# Mutational analysis of a minibinder against a DUF2564 family protein

A lone histidine provides the only aromatic ring in a largely helical site on the target, a DUF2564 family protein from Aquibacillus. Around it lie charged side chains, glutamines and a cluster of leucines. The starting minibinder addressed this surface with two helices. All structures and binding effects described here were inferred by computation, and none was measured.

Target sequence: MERHSVHDAISAVKDAQKWVEEAQSNANGYTEAQNHLNFAEELLSNAQVEYGNIQDKRELQHASDLLRLLQETQQSNRTQ

Starting binder sequence: SPERKRRKVREAVIRALALLRELTELFEEYLSTRSEVPDDGEEGEEEYARYSRKVERLKEEVLAAVKAANA

Predicted starting complex, target first:
């Protein structure tokens, strides 16, 4: 597994978090936040199927947990 | 009233996002220190355990906030 793919997936999750936060003050940002969440999910899924060491797997697991919580928070905002 | 419910949901989401920011900061702190691998490995596992406990506590708080938003 290349370290770059893990780094890219983590960065994508952090970017998505920013957009979910921005969507709180701007209803026009909801779709953009969803697009970033979908992109982060794709990168994270691709990184997780690659063989890697224990530290990379731990990092990807925590990024995955963060992504899932962001998705759940975004869904709660949509049901308003 | 529908307006009160919408306000409570919004407040719960804001709180969930603040907790998620704390999770991200904790994650970034761990990432910045993990390259310092201890010689015997036990110190690294202990550091991960401390980090993991903090993460699990914050995850529970986020989930509680999300559940409050959906109640």
């Amino acid at each position: 597994m290349e370290r770059h793919s893990v780094h890219d997936a983590i960065s994508a999750v952090k970017d998505a978090q920013k957009w979910v936060e921005e969507a709180q003050s701007n209803a026009n940002g909801y779709t953009e936040a969803q697009n970033h969440l979908n992109f982060a999910e794709e990168l994270l899924s691709n990184a997780q199927v690659e063989y890697g060491n224990i530290q990379d797997k731990r990092e990807l697991q925590h990024a995955s947990d963060l992504l899932r919580l962001l998705q759940e928070t975004q869904q709660s905002n949509r049901t308003q | 009233s529908p307006e009160r419910k919408r306000r409570k949901v919004r407040e719960a989401v804001i709180r969930a996002l603040a907790l998620l920011r704390e999770l991200t900061e904790l994650f970034e702190e761990y990432l910045s220190t993990r390259s310092e691998v201890p010689d015997d490995g036990e110190e690294g596992e202990e550091e991960y355990a401390r980090y993991s406990r903090k993460v699990e506590r914050l995850k529970e708080e986020v989930l509680a906030a999300v559940k409050a938003a959906n109640a």

Each variant was made from the running best, initially the starting binder, and compared with it.

## Toward the ends of the helices

According to the prediction, L31E made the binder no better or worse at holding the target. Late in helix 1, the leucine had rested against target E59. Glutamate formed a salt bridge with target K14, which binder F27 now also touched, but it placed a negative charge beside E59. Attraction and repulsion may have cancelled, and L31 was retained.

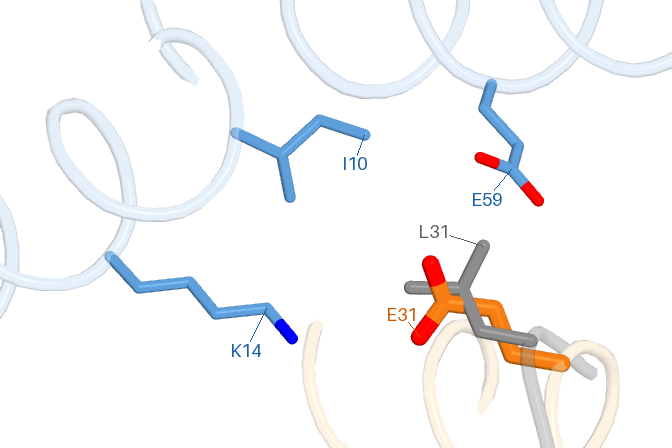
Binder mutation L31E with target I10, K14 and E59, showing the old side chain in gray, the new one in orange and target residues in blue. Each close-up shows one of several predicted models, with close polar atoms joined by dashes; the text follows the consensus of the predictions, so the two can differ.

Variant R6A, modelled against the target, showed essentially no change in affinity. Neither side chain made a steady target contact from this position early in helix 1, so removing the charge apparently cost little. The mutation was not kept.

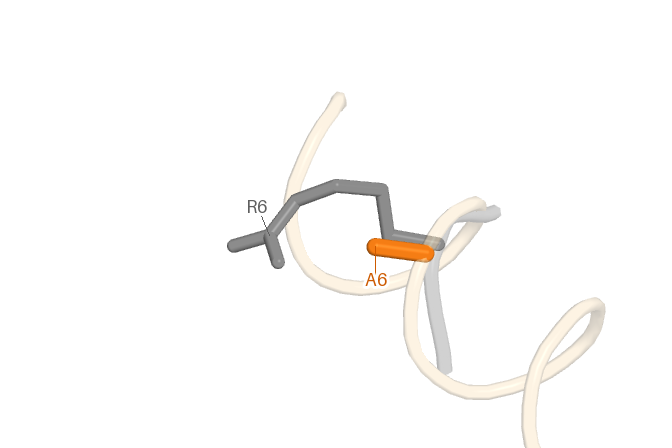
Binder mutation R6A, with no target residue close enough to be drawn.

V66L was predicted to make the binder bind the target better. Near the end of helix 2, valine had lain against target E72, whereas leucine reached both E72 and T73. Its longer nonpolar side chain probably covered more of the target helix, outweighing the loss of a hydrogen bond between binder N70 and target S76. This variant became the running best.

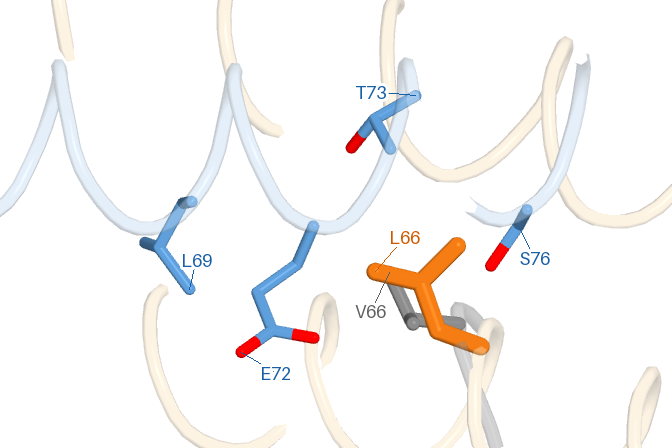
Binder mutation V66L with target L69, E72, T73 and S76.

## The middle and start of helix 1

The T24V form of the binder was computed to grip the target less tightly. Threonine had touched target K14 and formed a hydrogen bond with target Q17. Valine, similar in size but without a hydroxyl, contacted both residues and target L66, yet could not make that bond. Q17 also lost its hydrogen bond to the backbone of binder L20 and its contact with binder R21. Added nonpolar contact seemed a poor substitute for this polar arrangement, and T24 stayed.

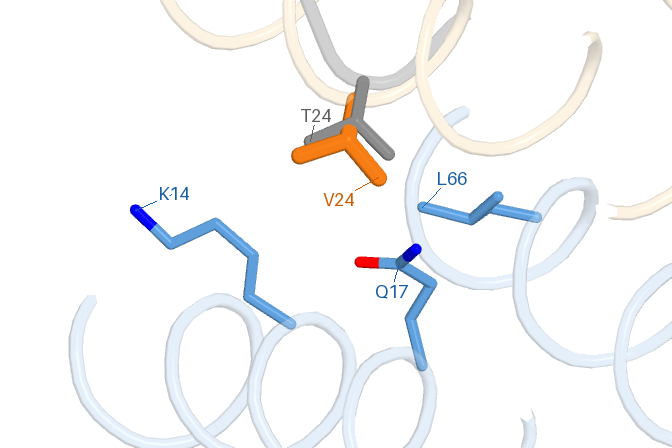
Binder mutation T24V with target K14, Q17 and L66.

R6Q had a neutral influence on predicted binding. In the running best, the arginine only grazed target Q80, and glutamine found no lasting partner. As with alanine, the result suggested that this position contributed little, and the running best was unchanged.

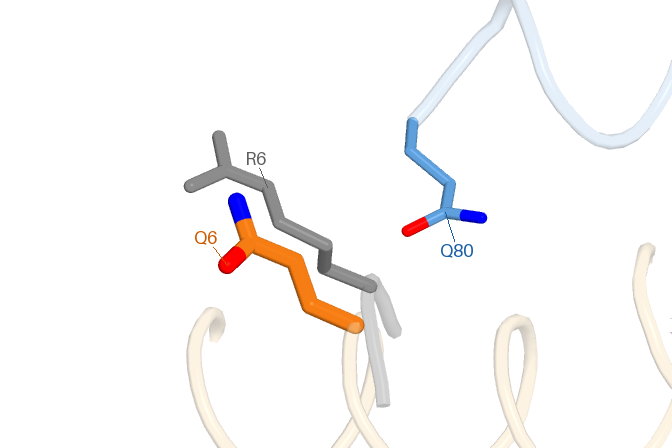
Binder mutation R6Q with target Q80.

## The tyrosines facing target H62

The computed effect of Y48Q was to weaken binding. This helix 2 tyrosine had lain against target R58 while forming a hydrogen bond with target H62. Glutamine kept only the R58 contact, and the salt bridge from binder E45 to R58 also disappeared. A rigid ring may have supported the arginine and reached the histidine in a way that a flexible amide could not. Y48 was retained.

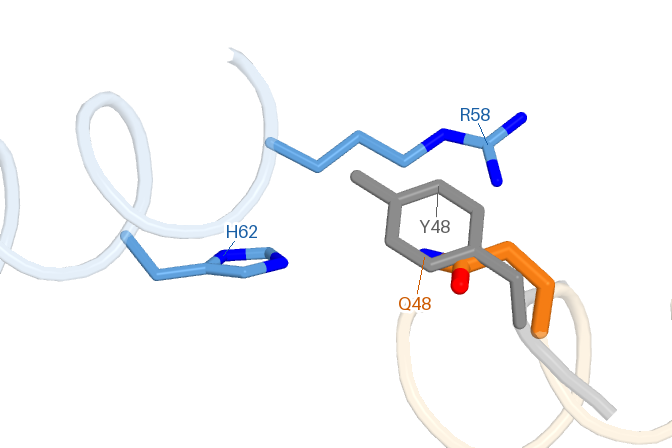
Binder mutation Y48Q with target R58 and H62.

According to the prediction, Y51D made the binder far worse at holding the target. One turn further along helix 2, the tyrosine had leaned on target H62, whereas aspartate made no steady contact. Binder R21 also lost touch with target Q17, although binder N70 regained its bond to target S76. Replacing a large ring with a short, charged group may have disturbed packing at the interface or within the binder. The variant was discarded.

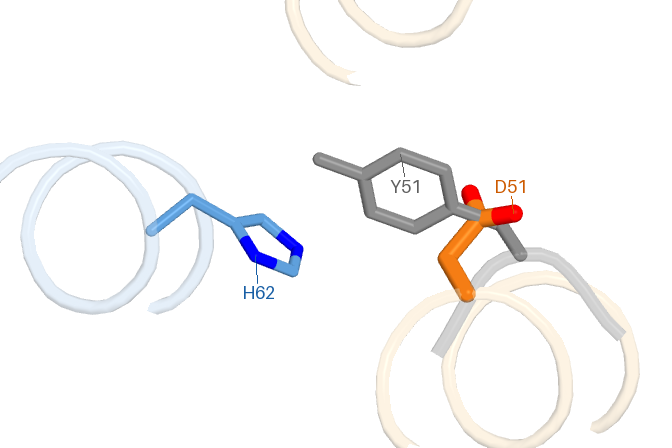
Binder mutation Y51D with target H62.

## The target's leucine cluster and the end of helix 2

Variant L20E showed a gain in predicted affinity. In the middle of helix 1, leucine had contacted target L69 and L70, with its backbone hydrogen-bonded to target Q17. Glutamate preserved these interactions, reached target L66 and formed a hydrogen bond with target T73. A charge among leucines is usually costly, but here the methylene groups plausibly supplied the packing while the carboxylate found a polar partner.

Elsewhere, the backbone of binder loop residue D39 bonded to target R58, and binder L63 met target E72. Binder F27 lost its contacts with target I10 and A63, and binder Y51 eased away from target H62. The gain therefore could not be assigned to one bond. L20E joined V66L in the running best.

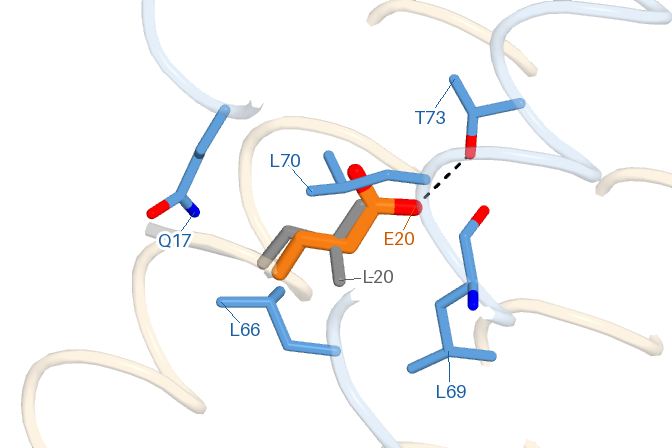
Binder mutation L20E with target Q17, L66, L69, L70 and T73.

With A65L, the binder was expected to bind the target no differently. Neither residue made a steady target contact from this helix 2 position. New interactions appeared elsewhere, between binder V9 and target S76 and between binder Y30 and target R58, but brought no evident benefit. The mutation was not carried forward.

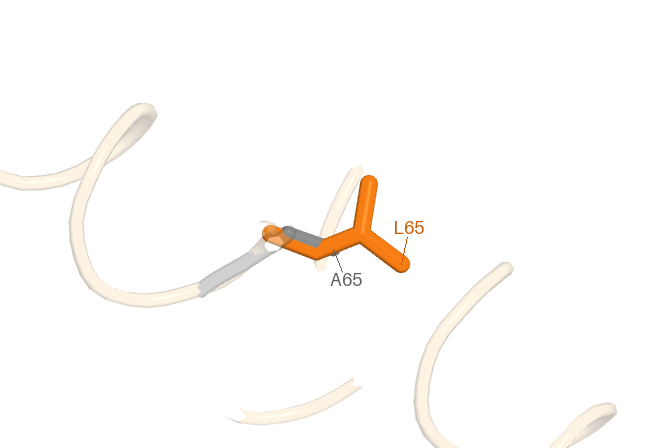
Binder mutation A65L, with no target residue close enough to be drawn.

## Aromatic residues on both helices

The F27I form of the binder gripped the target less tightly in the prediction. On helix 1, phenylalanine had lain against target E59 and H62. Isoleucine kept H62 but exchanged E59 for target I10. Three polar links were lost: binder Y30 to target Q55, binder R34 to target E59, and the binder D39 backbone to target R58. New contacts from binder I14 to target Q24, and from binder T24 and E28 to target K14, did not compensate. The flat ring probably seated this end of the binder better than a branched side chain, and F27 stayed.

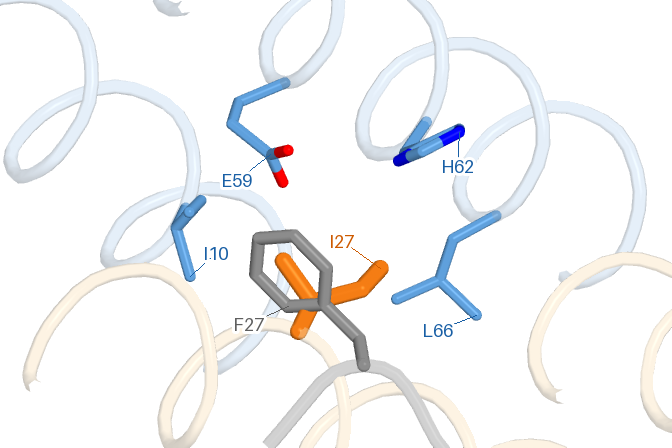
Binder mutation F27I with target I10, E59, H62 and L66.

Y51F was computed to disfavor binding strongly. Only a hydroxyl was removed, and both rings merely brushed target H62. The losses appeared on helix 1, where binder L17 left target Q24, and both the binder E20 backbone and binder R21 lost their interactions with target Q17. The local contacts did not explain so large an effect. Together with Y51D, the result suggested that ring and hydroxyl were both needed, perhaps to maintain the binder's own shape. Y51 was retained.

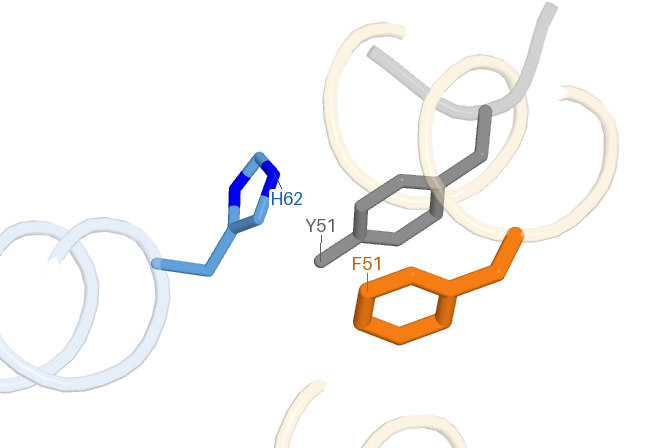
Binder mutation Y51F with target H62.

## Along the length of helix 1

The predicted effect of R34Q was to leave binding as it was. At the end of helix 1, arginine had touched target Q55 and formed a salt bridge with target E59. Glutamine gave up the bridge and made a hydrogen bond to Q55, possibly an even exchange. The running best did not change.

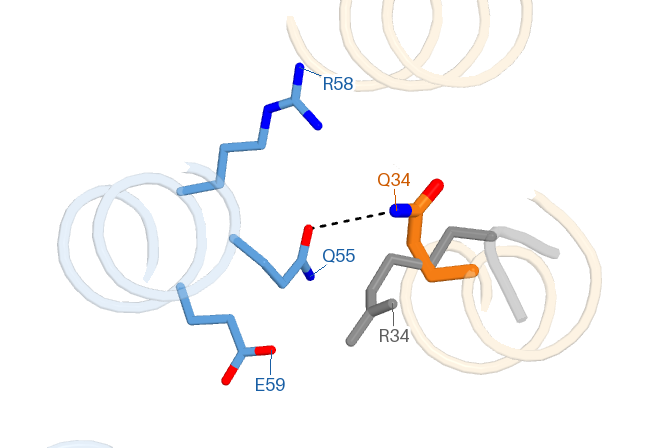
Binder mutation R34Q with target Q55, R58 and E59.

According to the prediction, R10Y left the binder about equally able to hold the target. A glancing contact with target Q80 gave way to an equally faint one with target Q24, against which binder I14 now settled. The ring apparently lay too far out to bury useful surface, and it was not adopted.

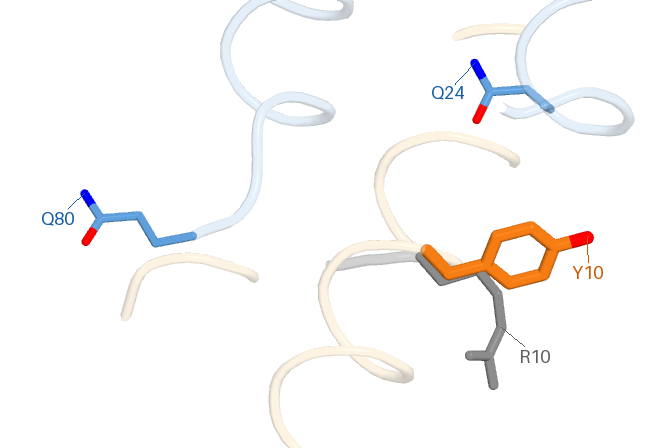
Binder mutation R10Y with target Q24 and Q80.

Variant E20V, modelled against the target, showed a loss in affinity. Valine retained only the contact with target L70, giving up target L66 and L69 and the hydrogen bonds to target T73 and Q17. Binder L17 gained a contact with target V20, but this did not make up the difference. Taken with L20E, the result implied that the position rewarded reach and a polar tip over hydrophobicity alone. E20 was retained.

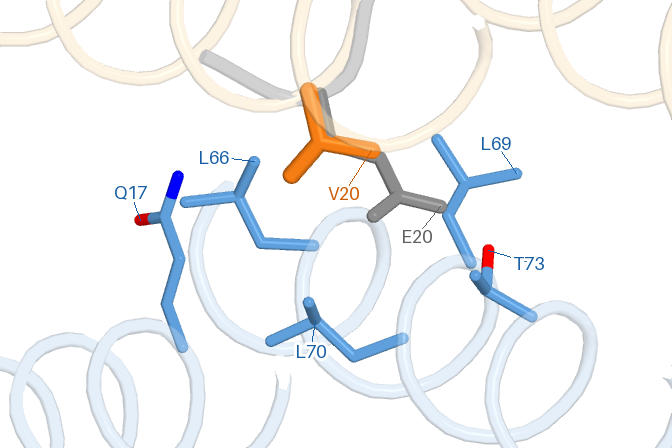
Binder mutation E20V with target Q17, L66, L69, L70 and T73.

L23Y was predicted to make the binder bind no differently. Leucine had only skimmed target H62, L66 and L69, whereas tyrosine pressed against both leucines and formed a hydrogen bond to the H62 backbone. Binder F27 regained target I10 and A63, and binder Y48 again bonded to target H62. Binder E56 also no longer lay close to the like charge of target D65. However, the links from binder D39 to target R58 and from binder L63 to target E72 were lost. The richer contacts did not readily explain the neutral result, and L23 stayed.

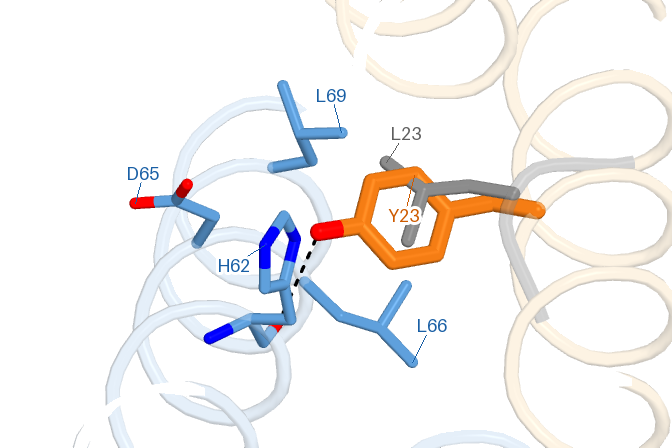
Binder mutation L23Y with target H62, D65, L66 and L69.

The R34E form of the binder was computed to grip the target about as tightly. Charge reversal removed the salt bridge with target E59 and left only marginal contact with target Q55 and R58. Binder I14 gained target Q24, while binder L63 lost target E72. As with R34Q, the bridge appeared dispensable, as ion pairs exposed to water often are. The mutation was not kept.

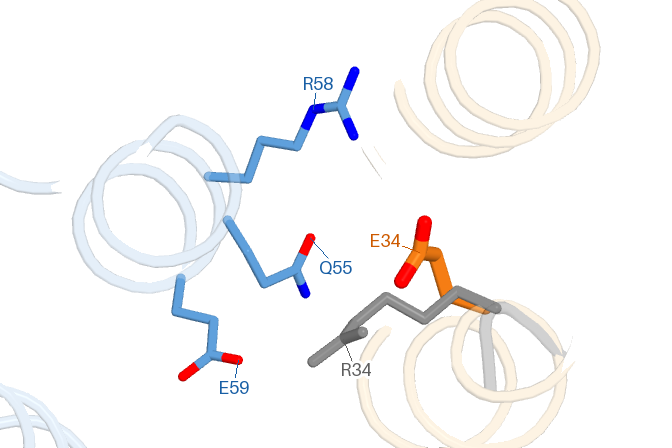
Binder mutation R34E with target Q55, R58 and E59.

## The interface as a whole

The best design overall carried L20E and V66L. It was predicted to bind far better than the starting binder, and its interface was modelled with confidence.

Final binder sequence: SPERKRRKVREAVIRALALERELTELFEEYLSTRSEVPDDGEEGEEEYARYSRKVERLKEEVLAALKAANA

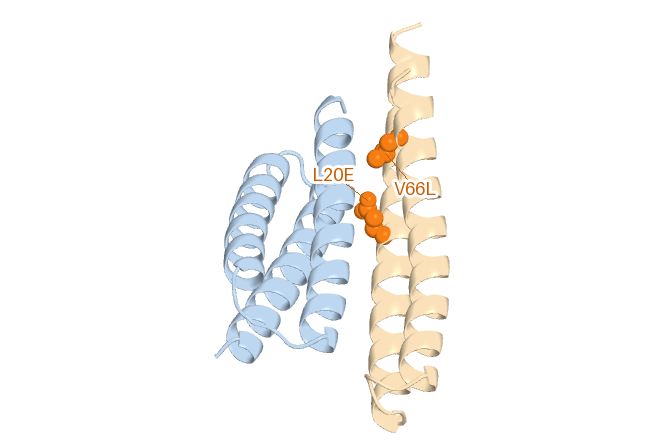
The final complex, with the target in pale blue, the binder in pale orange and the side chains introduced by L20E and V66L as orange spheres.

The predictions favored a binder that covered the target's leucine cluster while satisfying the polar residues beside it. At binder position 20, this meant glutamate, long enough to cross target L66, L69 and L70 and able to bond to target T73. Binder position 66 preferred leucine against target E72 and T73, and position 24 preferred threonine, with a hydroxyl for target Q17. Around target R58, E59 and H62, the favored binder residues were aromatic: F27, Y48 and especially Y51, despite its slight direct contact.

The predictions argued against replacing those rings with nonaromatic side chains, removing the hydroxyl from binder T24 or Y51, or shortening binder E20 to valine. Binder positions 6, 10, 23, 31, 34 and 65 tolerated the mutations tried, but none of those mutations improved predicted binding, even when it added contacts.